Q: The target is acylphosphatase from an Erysipelotrichaceae bacterium.

Its sequence is: MENNIRYLMIAQGRVQRVGFRNYCRLYALKNNITGSVKNLDNDMVQIEAQGTKENLDKFIKAIKLGNMFIRVDDLSFKKIPLKENEKNFITIY

The starting nanobody, numbered sequentially along its chain, is: QVQLQESGGGLVQPGGSLRLSCAASGSISSFHFLGWYRQPPGKQREWVATIFISGSTYYADSVKGRFAISRDNAKNTVYLQMNDLKPEDTAVYYCNATRNGRESWGQGTQVTVSS

Folding the sequences together gives this model.
């Protein structure tokens, strides 16, 4: 029986204007994560991610790793209530 | 480090309202998560509400629709508006602030709901 967890995460670093939101969507798809990603006005990025503990751990590892252009200096997150019937990982503008 | 001090607790009848305040000794505008927890008599501390730096708010099921968290960055203050209070809301209420994985906790304020 699967137990889903939902996190809200705040990413800081070189995370805006470097493809990070698309990077999050790609790794969310890869790891069966539903949720959303949104640029904030303060150069941070907010991510909501829902899935199994195992898949969330893989997702978090991937987004912390980044690439040549994406540098995550801090990723702070907290568990939040589950969202029912969420099927996709979307960008919120 | 920021210091947090709760106020606004007290004795109230069922169905009543209280507004808790949490005054911070410094700026709260950069804190990723601000929230309220409570510890009922003889029980473990439990989560009540969180407001994120984005302005998003989340609530425990037991208080959803009755409690509202808000923040005033200019006053460095977090609020918890508690409406339609029930005896099971009796607890010490704690303010919490989190930045970069580091938490700050207040000393607590007692809320007692009794007829």
């Amino acid at each position: 029986m699967e137990n889903n967890i939902r996190y809200l995460m705040i990413a800081q670093g070189r995370v805006q204007r470097v493809g990070f939101r698309n990077y999050c969507r790609l790794y969310a798809l890869k790891n069966n994560i539903t949720g959303s990603v949104k640029n904030l006005d303060n150069d941070m990025v907010q991510i909501e991610a829902q899935g199994t503990k195992e898949n969330l751990d893989k997702f978090i590892k991937a987004i912390k790793l980044g690439n040549m252009f994406i540098r995550v200096d801090d990723l702070s997150f907290k568990k939040i209530p589950l969202k029912e019937n969420e099927k996709n990982f979307i960008t919120i503008y | 480090q920021v210091q947090l001090q709760e106020s606004g607790g007290g004795l109230v009848q069922p169905g009543g309202s209280l507004r808790l305040s949490c005054a911070a000794s410094g700026s709260i505008s950069s804190f990723h998560f601000l929230g309220w927890y409570r510890q009922p008599p003889g029980k473990q501390r439990e989560w009540v509400a969180t407001i994120f730096i984005s302005g998003s708010t989340y609530y425990a099921d037991s208080v959803k629709g009755r409690f509202a968290i808000s923040r005033d960055n200019a006053k460095n203050t977090v609020y918890l508006q508690m409406n339609d209070l029930k005896p099971e809301d009796t607890a010490v209420y704690y303010c919490n602030a989190t930045r970069n994985g580091r938490e700050s906790w207040g000393q607590g304020t007692q809320v007692t709901v009794s007829s």

A: Every structure and effect on binding here is a computational judgment of a modelled interface, not a measurement.

Q: If we introduce F52L and S54K into the binder's CDR2, should we expect an improvement?

A: No, expect a large decline. In the starting design, our reference, F52 lies against target L8, K78 and I80, while S54 touches target L40 and hydrogen-bonds to Q46. The variant has no reliable pose. Long, charged lysine may not fit serine's small polar site, but the two edits cannot be separated.

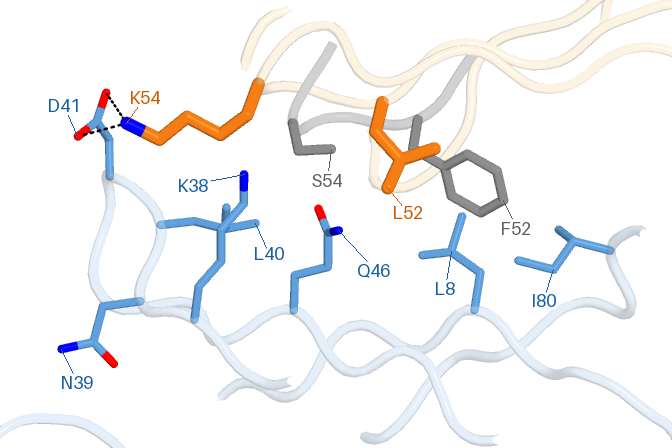
F52L and S54K are shown with old side chains gray, new ones orange and target residues blue, including L8, L40, Q46 and I80. Each close-up shows one of several predicted models, with close polar atoms joined by dashes; a bond that most other predictions lack is treated as absent in the text.

Q: So if I introduce F33Q in CDR1 and Y59I in CDR2, does binding go down?

A: Yes, predicted binding drops sharply. F33 rests on target strand residues S76, F77 and K78, whereas Y59 only grazes target P81. No convincing complex emerges after the edits. Putting polar glutamine in place of a well-seated hydrophobic ring is a plausible cause, though Y59I may contribute.

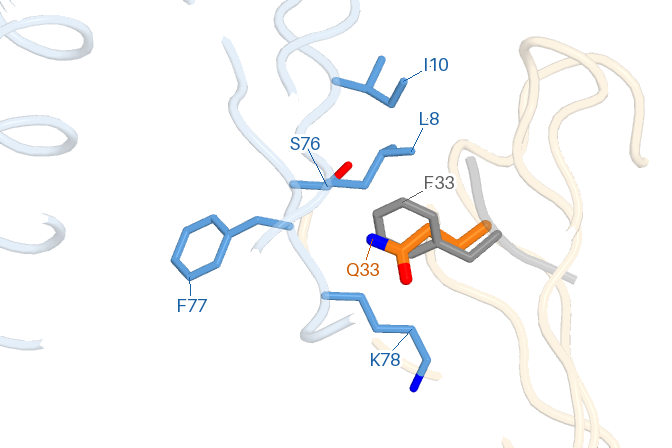
F33Q is shown beside target S76, F77 and K78.

Q: Should S56Y with Y58R, both in CDR2, be avoided?

A: Yes, binding is expected to fall steeply. S56 hardly reaches target Q46, but Y58 covers target L8, I80 and P81 and hydrogen-bonds to E48. Arginine could in principle pair with that glutamate, yet it probably replaces the ring poorly on a nonpolar patch. The variant's placement is too uncertain to tell, or to judge the bulkier Y56.

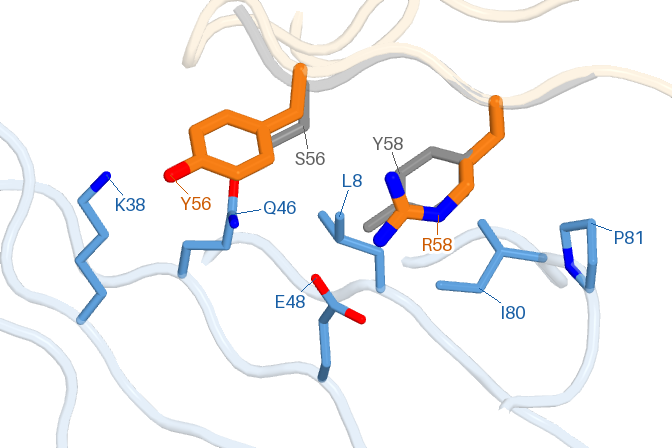
Y58R and S56Y are laid onto the reference pose near target L8, Q46, E48, I80 and P81.

Q: Is F33I in CDR1 with S56T in CDR2 likely to hurt the interaction?

A: No, it should help greatly, and this becomes the reference. I33 keeps phenylalanine's contacts with target S76, F77 and K78. T56, a methyl group larger than the serine that skimmed target Q46, now meets target L8. CDR3 also engages: binder T98 leans on target K78, while binder R99 forms a salt bridge, and N100 a hydrogen bond, with target D74. A smaller hydrophobic residue at 33 may let that loop settle closer, though this round isolates neither edit.

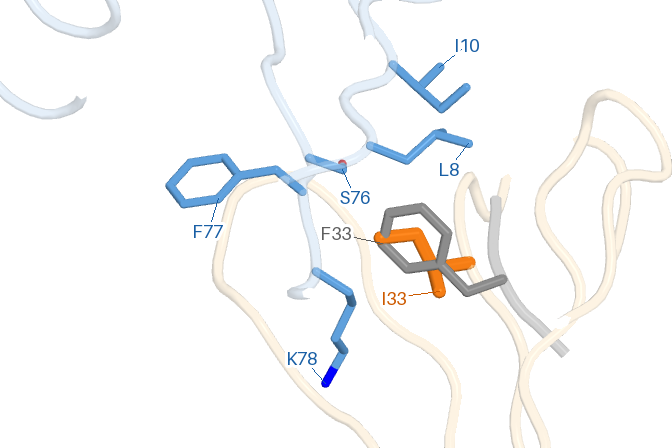
F33I is shown with target L8, I10, S76, F77 and K78.

Q: Up, down or flat: how do S54H in CDR2 and N100K in CDR3 affect binding?

A: Far down, by prediction. H54 retains serine's contacts with target L40 and Q46. K100 still lies against target D74 and bonds through its own backbone, but loses asparagine's side-chain hydrogen bonds to D74 and the target's L75 backbone. Binder H32, F52 and T56 also let go of target M44, K78 and L8, respectively. A positive charge near an aspartate apparently does not make up for these losses.

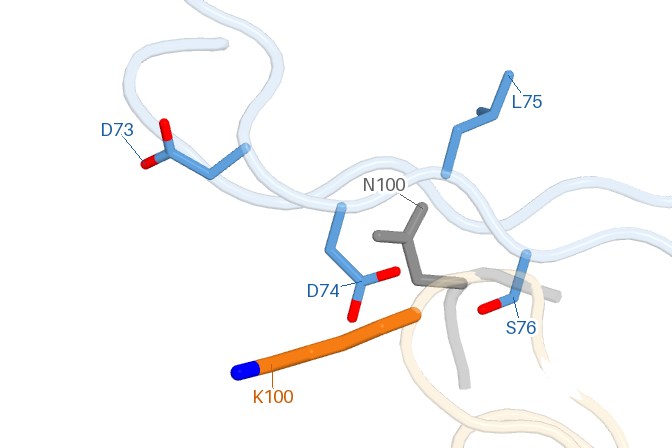
N100K is shown beside target D73, D74, L75 and S76.

Q: I33V in CDR1 with Y58V in CDR2: keep or toss?

A: Toss; modelled binding is much worse. I33 spans target S76 through K78, but V33 scarcely reaches S76. V58 holds on to target I80 while giving up tyrosine's contacts with L8 and P81. The binder shifts, and its H32 leaves target I10 and M44 for D74. Both valines are hydrophobic, so the trouble may be insufficient reach.

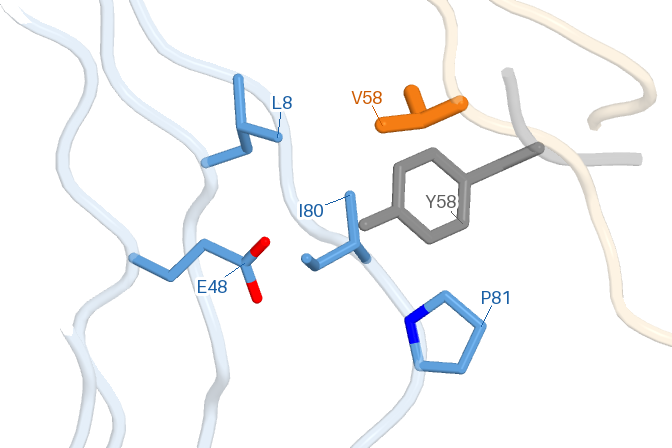
Y58V is shown with target L8, E48, I80 and P81.

Q: With T56H in CDR2 and G101F in CDR3, should we expect a better binder?

A: No, expect no meaningful change, so the reference stays. H56 exchanges threonine's contact with target L8 for a hydrogen bond to Q46, perhaps an even trade. G101 only brushes target L75, and F101 only brushes target K64, so the added ring finds little to rest on.

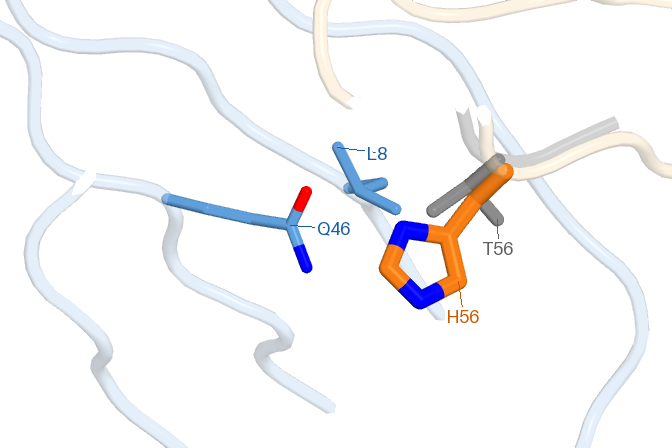
T56H is shown near target L8 and Q46.

Q: If I make T56L and Y58D in CDR2, does binding go down?

A: Yes, the computed drop is large. In the reference, both residues touch target L8, and Y58 extends over target I80 and P81. The variant has no dependable pose. Aspartate removes the ring and would bring negative charge near target E48, a likely penalty, although leucine's share is unknown.

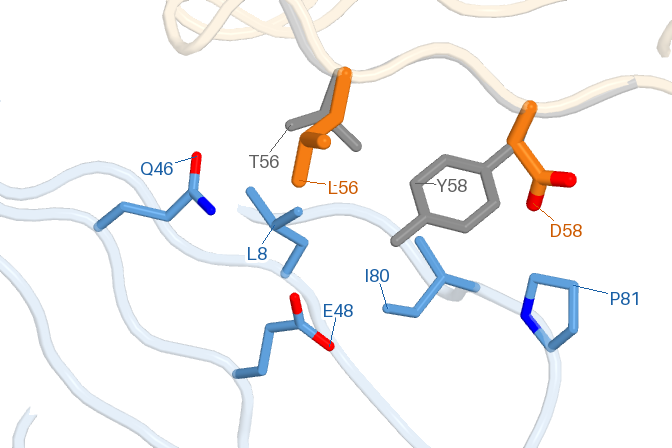
Y58D and T56L are laid onto the reference pose near target L8, Q46, E48, I80 and P81.

Q: Should N96Q in CDR3 be avoided?

A: Yes, predicted binding declines. Either amide makes only glancing contact with target K78, and the differences appear nearby. Binder T98 comes away from K78, and binder N100 swaps its side-chain hydrogen bond to target D74 for a backbone one. The extra methylene may disturb the loop's shape.

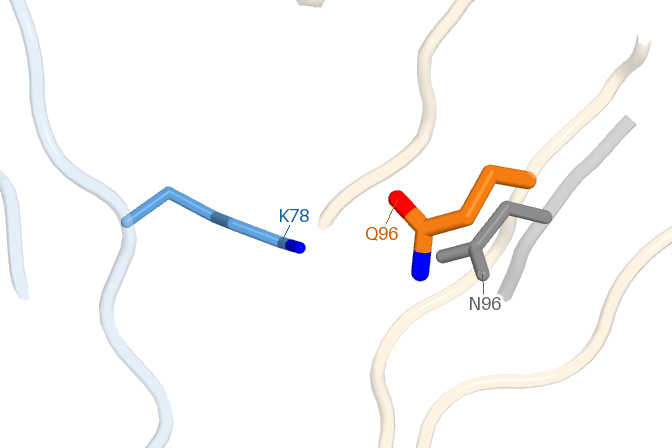
N96Q is shown near target K78.

Q: Is G101L in CDR3 likely to hurt the interaction?

A: No, it is predicted to help, and it joins the reference. Glycine grazes target L75, while leucine has no lasting target contact, so the contacts do not explain the gain. Replacing glycine can stiffen a loop, but the earlier pair containing G101F brings no such benefit.

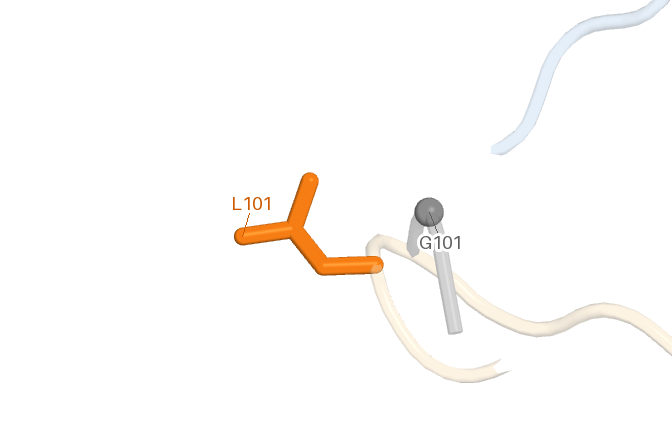
G101L is shown with no target residue close enough to draw.

Q: Up, down or flat for F31I in CDR1 with F52A in CDR2?

A: Up, by a large predicted margin, making this the reference. Binder position 31 has no stable target contact before or after. A52 keeps target L8 but gives up the ring's contacts with K78 and I80. Its neighbors adjust: binder I33 reaches target L8, T56 turns from L8 to hydrogen-bond with target Q46, and Y58 leans on target E48 instead of P81. Removing bulk may let them fit more closely, though F31I could also matter.

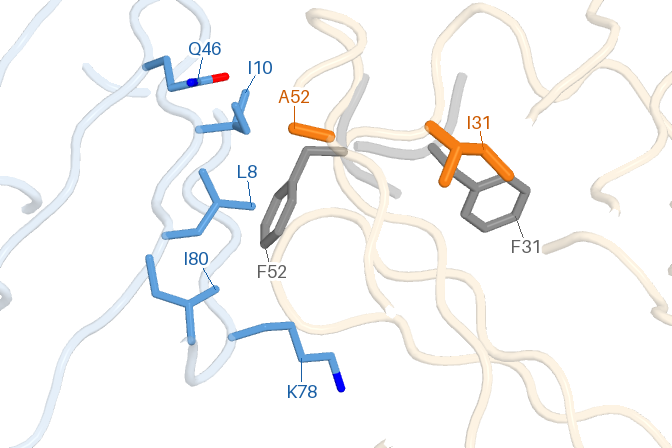
F52A and F31I are shown with target L8, I10, Q46, K78 and I80.

Q: T56V in CDR2: keep or toss?

A: Either; computed binding is about the same, so the reference keeps threonine. Valine has a similar shape but no hydroxyl, and the hydrogen bond to target Q46 fades to a faint touch. That bond seems to add little.

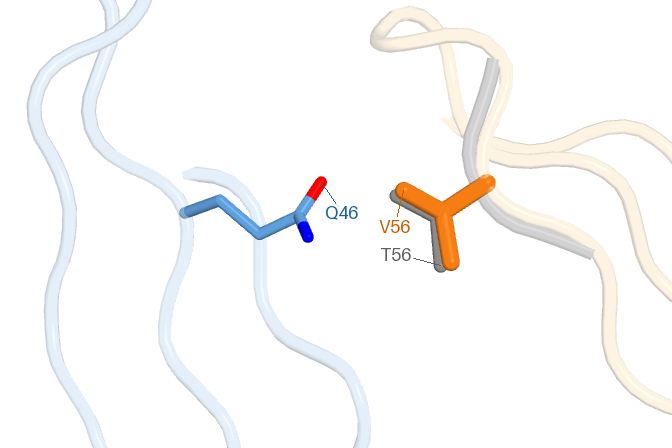
T56V is shown beside target Q46.

Q: If we introduce A52N and T56I in CDR2, should the binder improve?

A: No, expect a steep decline. N52 trades alanine's contact with target L8 for a hydrogen bond to Q46. I56 loses threonine's bond and merely skims target K38 and Q46. Binder S54 also loses its bond to Q46, while binder I33 and I53 part from target L8 and I10, respectively. Since valine is tolerated at 56, polar asparagine beside a hydrophobic patch is the likelier cause, though the larger isoleucine is not cleared.

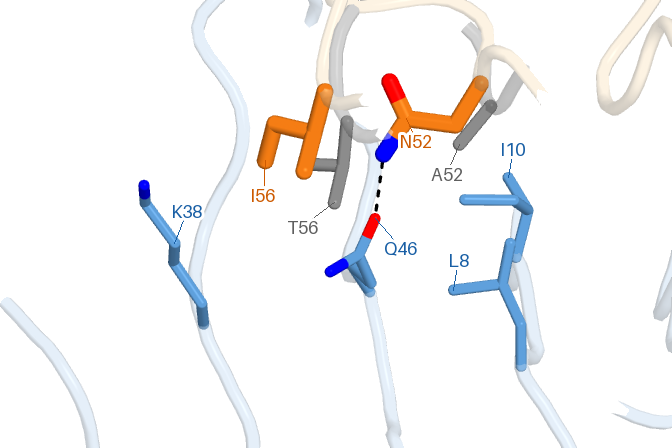
A52N and T56I are shown with target L8, I10, K38 and Q46.

Q: Does binding go down if I introduce S29A in CDR1?

A: No, it holds steady in the prediction, and the reference is unchanged. Neither serine nor alanine makes a persistent target contact here, so the hydroxyl appears dispensable.

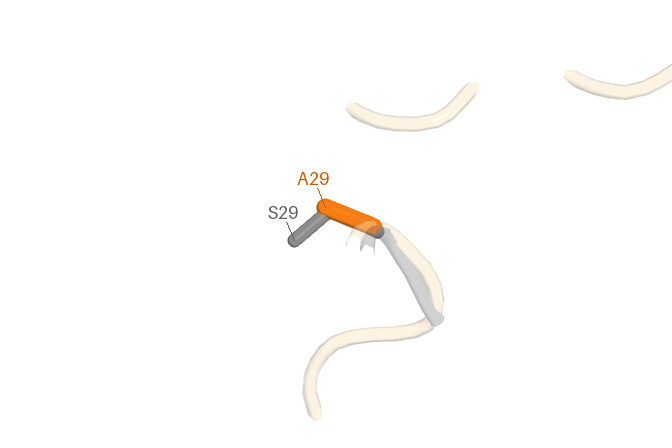
S29A is shown with no target residue near enough to draw.

Q: Should T56S, restoring the original CDR2 serine, be avoided?

A: Not necessarily; it is predicted to be neutral, and T56 stays. Both hydroxyls hydrogen-bond to target Q46, so the methyl group seems unimportant. This hints that F33I drives the earlier gain shared with S56T, although the surrounding residues now differ.

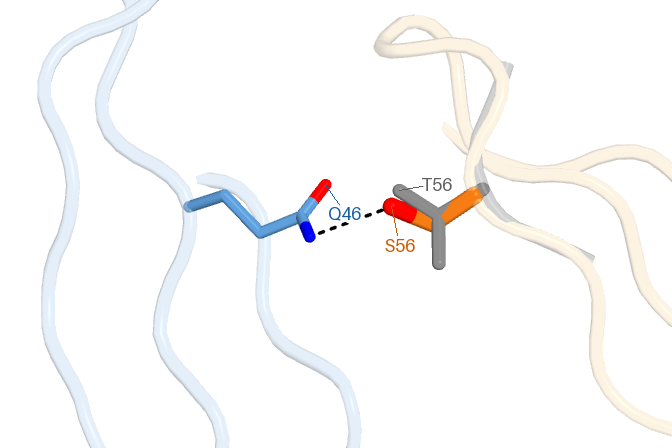
T56S is shown next to target Q46.

Q: Is I33V in CDR1 with N96Y in CDR3 likely to hurt?

A: Yes, it is expected to weaken binding. V33 retains target K78 but loses isoleucine's contacts with L8, S76 and F77. Y96 presses against K78, which asparagine hardly reaches, and binder framework residue Y37 gains a hydrogen bond to that lysine. However, binder T98 loses its contact and hydrogen bond there, and binder E103 loses its salt bridge. Either the shorter valine or the rearranged polar network could be responsible.

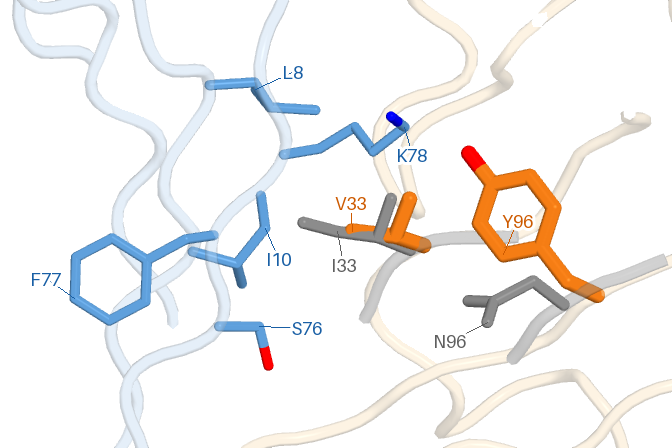
I33V and N96Y are shown with target L8, S76, F77 and K78.

Q: Up, down or flat: what does I53V in CDR2 do?

A: Flat, as modelled, so the reference keeps I53. Valine sits against target I10 and M44 just as isoleucine does, and binder H32 picks up contact with target D74. The smaller branched side chain seems sufficient for this nonpolar spot.

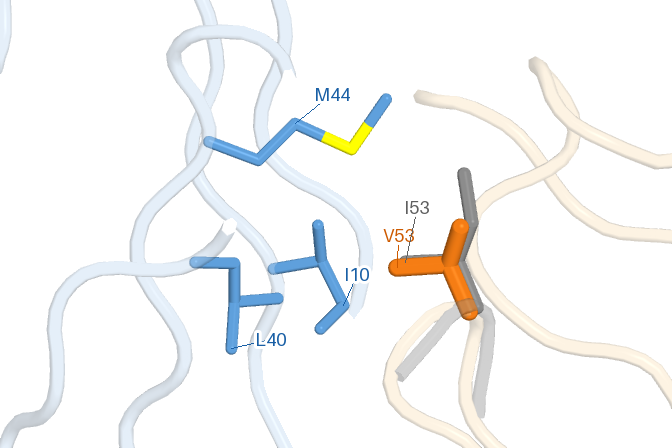
I53V is shown with target I10, L40 and M44.

Q: Which design is best overall?

A: The one carrying F31I, F33I, F52A, S56T and G101L. It is predicted to bind far better than the start, with a confidently modelled interface.

Its sequence is: QVQLQESGGGLVQPGGSLRLSCAASGSISSIHILGWYRQPPGKQREWVATIAISGTTYYADSVKGRFAISRDNAKNTVYLQMNDLKPEDTAVYYCNATRNLRESWGQGTQVTVSS

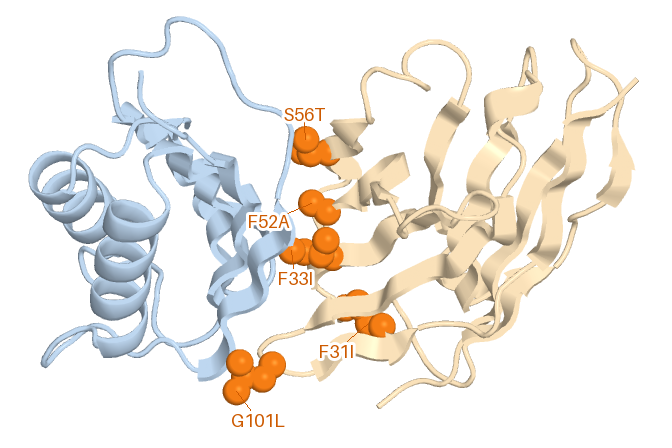
The whole final complex is shown with the target pale blue, the binder pale orange and side chains that differ from the start as orange spheres.

Q: What does this target want from a binder?

A: The predictions favor well-sized hydrophobic side chains against its strands. On the binder, that means isoleucine at 33 for target L8 and S76 through K78, small alanine at 52 (seen together with I31) for L8, and isoleucine or valine at 53 for target I10 and M44. Tyrosine at 58 offers a ring for target L8 and I80 and a hydroxyl for E48, while binder framework residue W47 covers target P81.

Around that core, they favor well-placed polar groups. Binder H32 bonds to target Q12 and S76, and binder S54 to target Q46. In CDR3, R99 and N100 engage target D74, while T98 and E103 hold target K78. Leucine is favored at binder position 101 despite lacking a steady contact, and position 56 accepts serine, threonine or valine.

The predictions argue against N96Q. They also disfavor variants that shorten I33 or make it polar, replace Y58 with a small or charged residue, put asparagine at 52, enlarge S54 or put lysine at 100, although each of those warnings comes from paired edits.